The target is anthranilate phosphoribosyltransferase protein, possibly just one domain of it: MATAYVLINCELGSEEAIIGQLKGLEGVREVHGTFGAYDILAKIESDTVEKLRETITWKIRKIEKIRSTLTLMGIEGQT

The starting design is an 85-residue helical minibinder: QSLEEALRFIESFEDNEAKYVVALELLLSGPKESQEFFVEYFRRELGISLRELIEYVRQNMENARDNPEAQREFRRFLRVIRELQ

Predicted starting complex, target first:
Amino acid sequence: MATAYVLINCELGSEEAIIGQLKGLEGVREVHGTFGAYDILAKIESDTVEKLRETITWKIRKIEKIRSTLTLMGIEGQT
Amino acid sequence: QSLEEALRFIESFEDNEAKYVVALELLLSGPKESQEFFVEYFRRELGISLRELIEYVRQNMENARDNPEAQREFRRFLRVIRELQ
């Protein structure tokens, strides 16, 4: 199981709609509003890193009104 | 108010790597006074040191070698963290 965390900035007022769309995507496990430089944090799990990248590139980044994303990979070293 | 919400957000994740992500985001975006508070909180309550945050960022820079926007943001994280050391 591979995990990634995507920090998302979006257009003002679009947070609830984007959160709803994210929750409908396969592999998206958690979606939270954040406090700071980014608006939304999504936790994604997939069988492989390749599938994580597909979800991010072809599903998440295609959601309208997302301005930018930053992906942080969940890599071994977790305690 | 926002500190309390950030702490609840951190506690909602049982995953150690989520704590690193939240820590980085809060350190980047907060006022300087909040940055120092979060560093102490992360170290004391979560066991996360600035050295560990630097390593996490460096791992992610390697994972995102082909993404110049990510590289710029990760370098910004490193600048902020280094100024707190």

The target site spans a strand surface, including Y5, H32, L41, K43 and L70 to M73, and a loop from T34 to Y38. The structures are computed, so read every effect on binding as a prediction, not a measurement. All mutations are in the binder.

Problem: Binder E17 touches target Y5, G74 and I75, while E25 hydrogen-bonds to the backbone of target A37 and Y38. What does E17→P + E25→K do?

Solution: Predicted affinity decreases sharply, and no reliable pose emerges. Proline may disturb the helix, or lysine may suit the loop's backbone poorly.

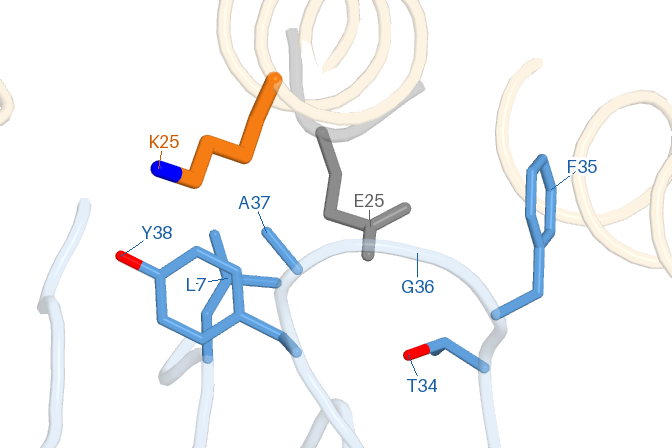
E25→K beside target G36, A37 and Y38, with the old side chain gray, the new one orange and target residues blue. Throughout, dashed lines are the polar contacts of just the one model drawn; the discussion ignores those that don't recur across predictions.

Problem: F13 rests against target H32 and L41, and E73 against target L70. How does F13→I + E73→D fare?

Solution: It underperforms in silico. D73 gains a hydrogen bond to target Y38, but I13 loses steady contact, perhaps lacking the ring's reach.

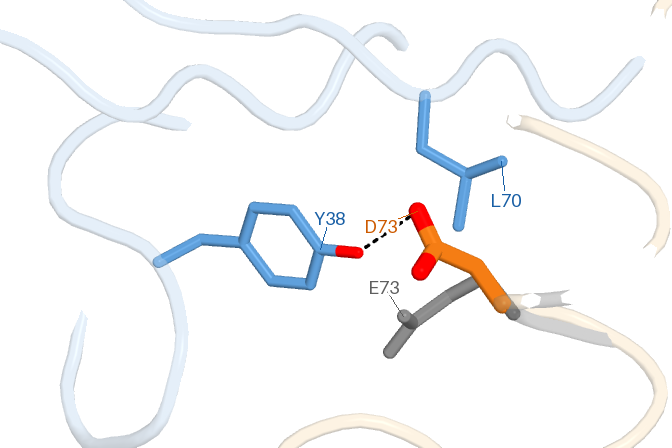
E73→D with target Y38 and L70.

Problem: S12 has no steady contact, V22 grazes target L41, and F77 meets target L70. What follows from S12→A + V22→D + F77→L?

Solution: The predicted effect is strongly negative, leaving the pose uncertain. A charge beside greasy target L41 is one possible cause.

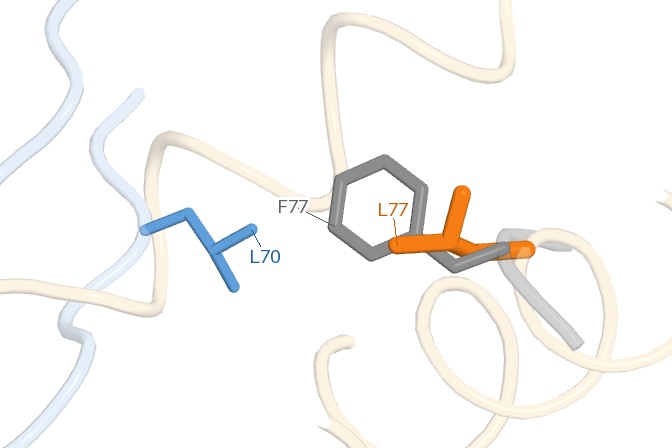
F77→L near target L70, with the variant overlaid on the earlier pose.

Problem: E5 touches target F35, E17 bonds to the backbone of target I75, and F77 covers target L70. What about E5→D + E17→V + F77→G?

Solution: Predicted affinity decreases. D5 and G77 lose steady contact, and V17 keeps target Y5 and G74 but not I75. Glycine may also loosen its helix.

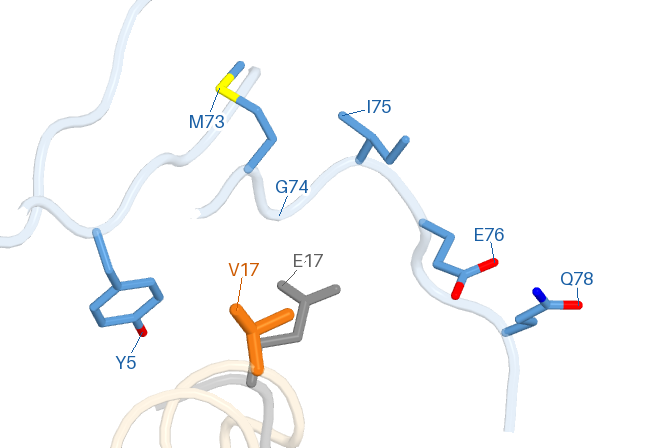
E17→V with target Y5, G74 and I75.

Problem: E73 and F77 both lean on target L70. Does E73→V + F77→Y matter?

Solution: The predicted effect is neutral, and the starting design remains the running best. Both replacements still touch target L70, which seems to accept varied neighbors.

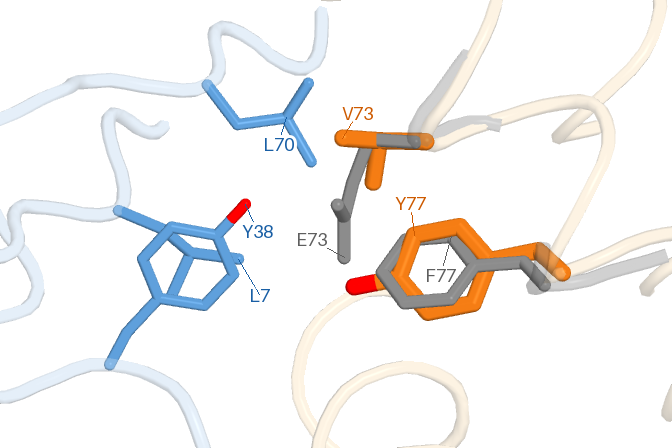
E73→V + F77→Y around target L70.

Problem: E5 touches target F35, F9 spans target H32, T34 and F35, and F13 covers target H32 and L41. How does E5→V + F9→W + F13→E compare?

Solution: The predicted effect is negative. W9 hydrogen-bonds to target H32, but both it and V5 leave target F35. E13 forms a salt bridge with target K43, possibly offset by repulsion from target E30.

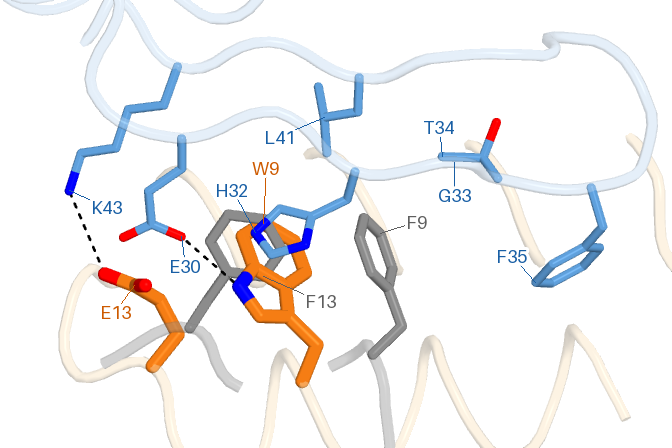
F9→W + F13→E with target E30, H32, F35 and K43.

Problem: E17 contacts target Y5, G74 and I75, whereas Y20 has no steady partner. What does E17→A + Y20→R bring?

Solution: This variant outperforms in silico and becomes the running best. A17 keeps only target Y5, and R20 reaches target E76. Trading a negative charge for a positive one near that acid may help, though no salt bridge appears.

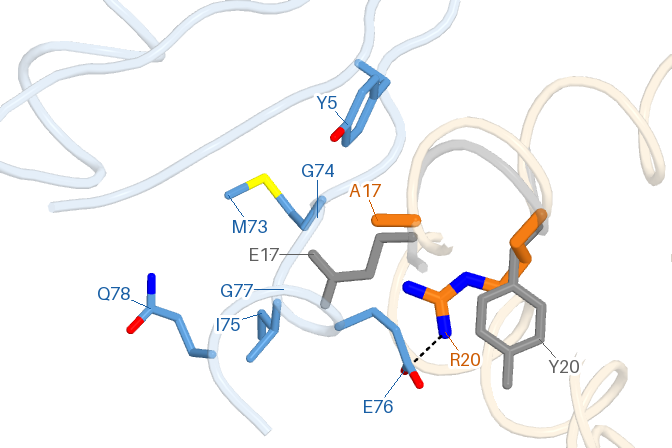
E17→A + Y20→R with target Y5 and E76.

Problem: F13 touches target H32 and L41, L26 touches target F35, and E69 brushes target S68. How does F13→L + L26→F + E69→K fare?

Solution: Predicted affinity decreases. L13 keeps only target H32, F26 stays on target F35, and K69 has no steady partner. These modest shifts leave the cause unclear.

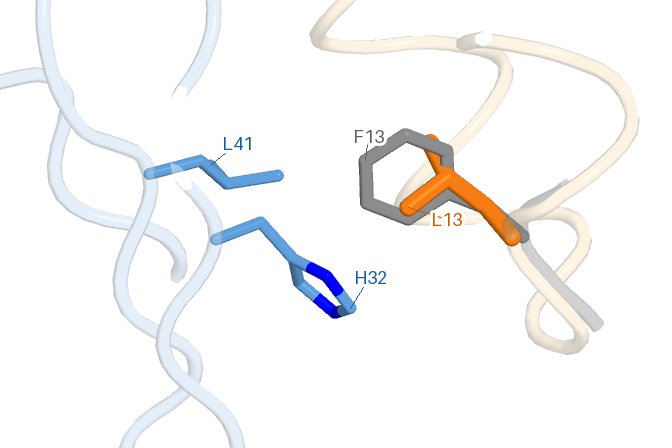
F13→L with target H32 and L41.

Problem: N60 sits on target L72 and bonds to the backbone of target M73, while N67 skims target R61. What comes of N60→D + N67→S?

Solution: The variant underperforms in silico. D60 keeps its contacts and S67 has no steady ones, but binder Y56 loses target L72 and M73. A charge beside this nonpolar patch may unsettle the packing.

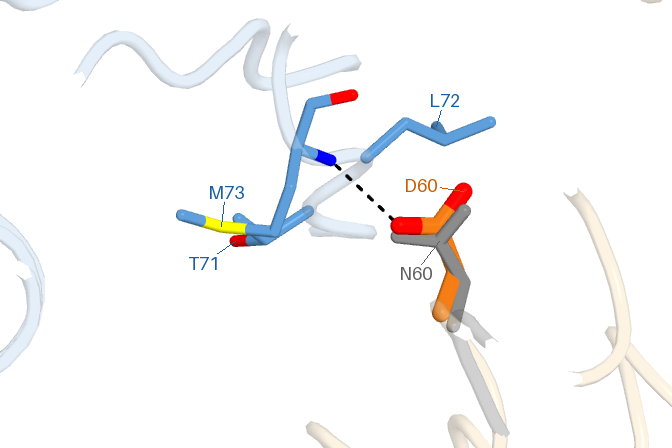
N60→D with target L72 and M73.

Problem: F9 lies along target G33 to F35, and S29 against target G36 and A37. What does F9→D + S29→K do?

Solution: The predicted effect is strongly negative. K29 keeps both partners, but D9 hardly reaches target F35, so losing the aromatic ring is the likelier cause.

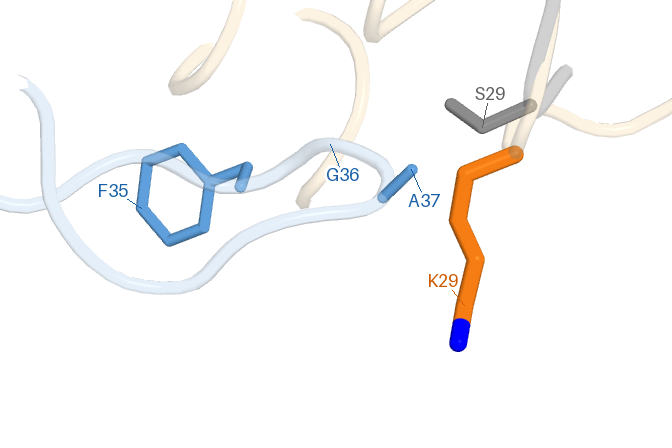
S29→K with target G36 and A37.

Problem: A18 touches target Y5, E25 bonds to the backbone of target A37 and Y38, and S29 meets target G36 and A37. What about A18→M + E25→S + S29→K?

Solution: Predicted affinity increases, and all three mutations enter the running best. M18 stretches across target Y5, E30, L41 and K43. S25 bonds to the backbone of target F35, A37 and Y38, while K29 keeps the old contacts. Methionine plausibly fills space as serine lets the loop approach, but neither is tested alone.

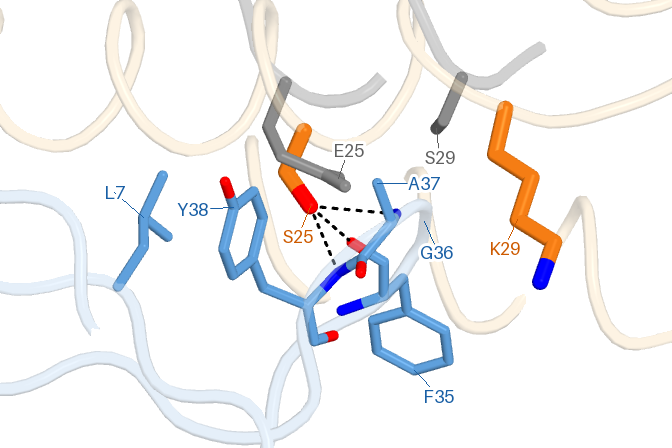
E25→S + S29→K along target F35 to Y38.

Problem: A6 touches target F35, D15 pairs with target Y5 and K43, and Y56 contacts target L72, M73 and I75. How does A6→G + D15→E + Y56→W compare?

Solution: It underperforms in silico. W56 keeps its partners, but G6 withdraws from target F35. E15 retains its polar bonds yet nears target E30, so lost packing or repulsion could be responsible.

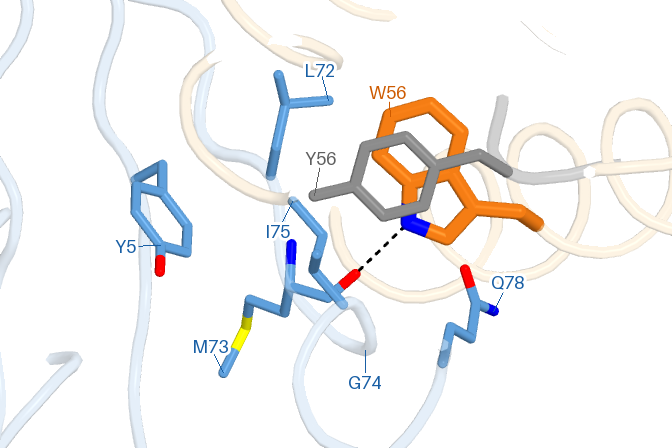
Y56→W with target L72, M73 and I75.

Problem: E5 rests on target F35, and F13 on target H32. What is the effect of E5→D + F13→Y?

Solution: The predicted effect is negative. Both contacts persist, and Y13 adds a hydrogen bond to target H32, so the contacts do not explain the decline.

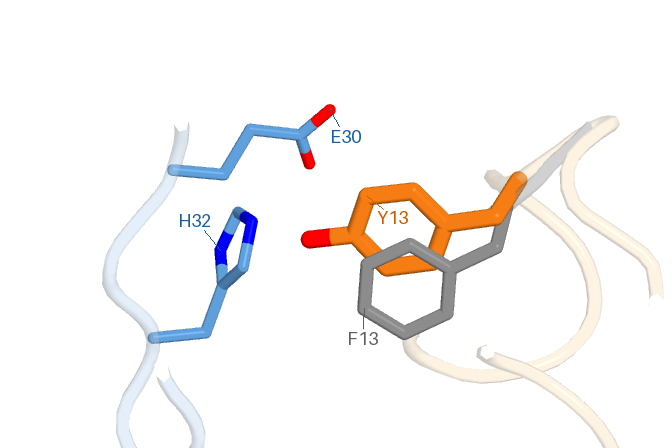
F13→Y with target E30 and H32.

Problem: N16 has no steady contact, and V21 touches target Y5, L7 and L72. What follows from N16→P + V21→A?

Solution: Predicted affinity increases, making this the running best. A21 now meets target L41, and binder L24 reaches target L72, although binder F77 leaves target L70. Alanine may let helix 2 settle closer, while P16, still without a partner, may stiffen that helix's start.

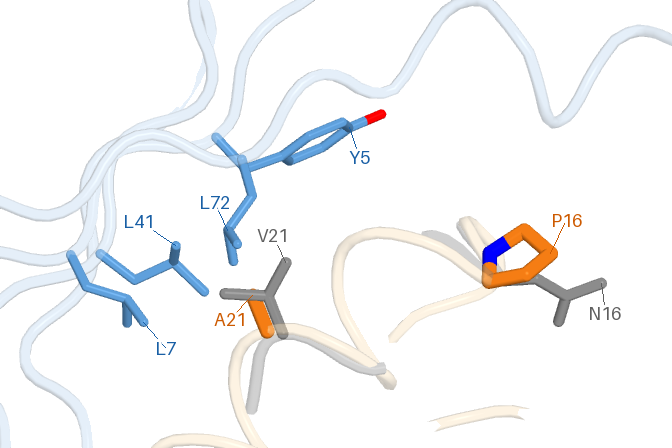
V21→A + N16→P with target Y5, L7, L41 and L72.

Problem: F9 covers target H32, T34 and F35, D15 bonds to target Y5 and K43, and E52 has no steady partner. How does F9→V + D15→S + E52→R fare?

Solution: Predicted affinity decreases sharply. V9 keeps only target F35, S15 gives up its hydrogen bond and salt bridge, and R52 merely grazes target Q78. The lost packing and polar bonds probably both count.

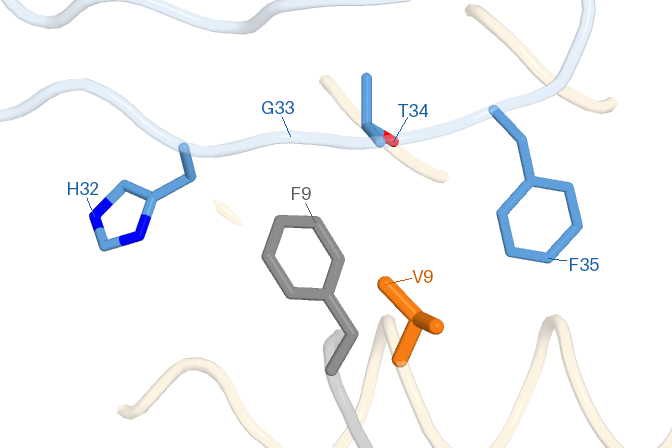
F9→V with target H32 to F35.

Problem: S25 bonds to the target loop's backbone, Y56 sits on target L72, and A70 brushes target L70. What does S25→E + Y56→H + A70→F do?

Solution: The predicted effect is strongly negative, with no dependable pose. Glutamate fits position 25 in earlier designs, so crowding in this altered interface, or either other mutation, may be responsible.

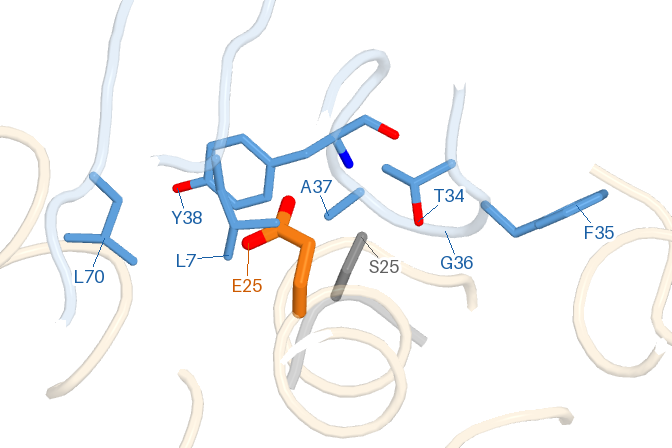
S25→E beside target F35 to Y38, with the variant overlaid on the earlier pose.

Problem: L26 lies against target F35, and Y56 against target L72. What about L26→D + Y56→V?

Solution: The variant underperforms in silico by a wide margin. D26 trades target F35 for a backbone bond to target A37, and V56 leaves target L72. Uncovering these hydrophobic residues probably outweighs the new bond.

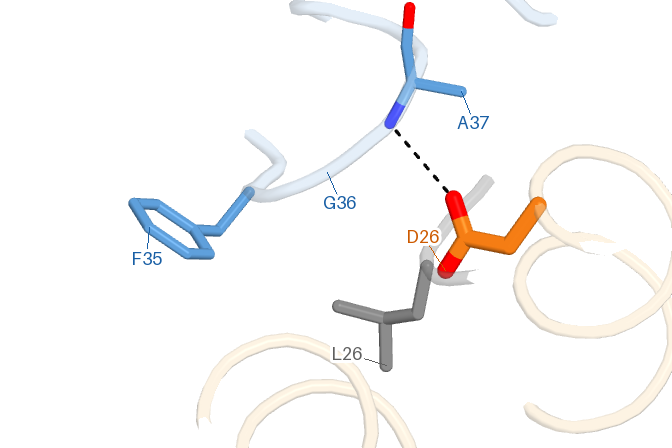
L26→D with target F35, G36 and A37.

Problem: F9 spans target H32, T34 and F35, while M61 has no steady contact. How does F9→V + M61→K compare?

Solution: Predicted affinity decreases. V9 again keeps only target F35, and K61 finds no partner. The lost ring is the likely cause, though lysine could affect the binder's fold.

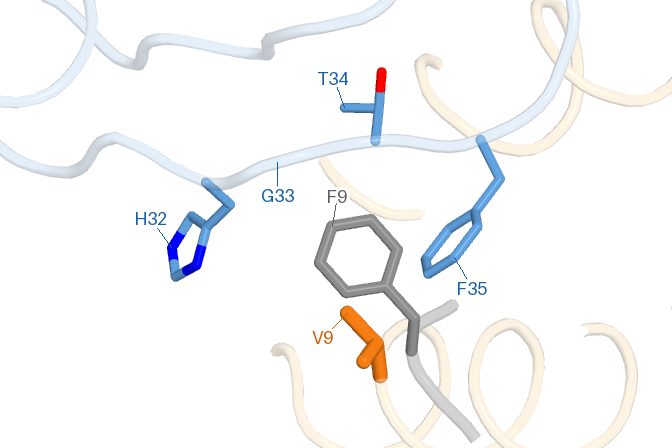
F9→V beside target H32, T34 and F35.

The overall best carries N16→P + E17→A + A18→M + Y20→R + V21→A + E25→S + S29→K. It has a confidently modeled interface and far outperforms the start in silico: QSLEEALRFIESFEDPAMKRAVALSLLLKGPKESQEFFVEYFRRELGISLRELIEYVRQNMENARDNPEAQREFRRFLRVIRELQ

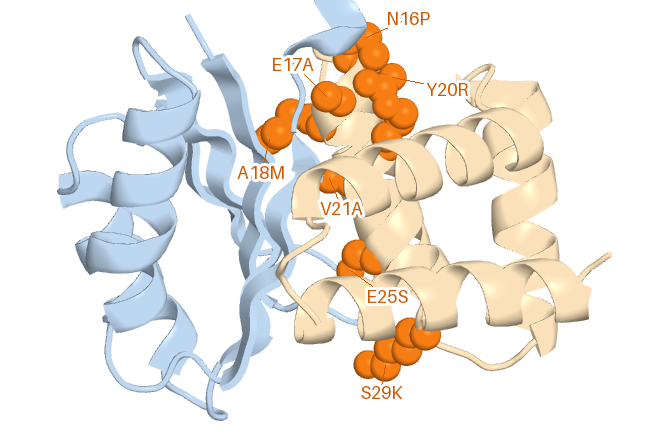
The final complex, with the target pale blue, the binder pale orange and side chains that differ from the start as orange spheres.

For this target, the predictions favor nonpolar cover on the strands and on F35, combined with hydrogen bonds to the backbone. In the binder, that means phenylalanine at 9 and 13 against target H32, with F9, A6 and L26 around target F35. Y56, L24 and F74 cover target L72, and neutral N60 bonds to target M73.

Along helix 2, the favored pattern is small residues at 17 and 21, a long nonpolar one at 18, arginine at 20, and serine at 25 facing the target loop's backbone. D15 supplies polar bonds to target Y5 and K43, while binder positions 73 and 77 appear more tolerant.

The predictions argue against shrinking F9 or Y56, adding acids beside hydrophobic patches or target E30, and putting glycine in contacting helices. Because every variant combines mutations, each single-position preference remains an inference.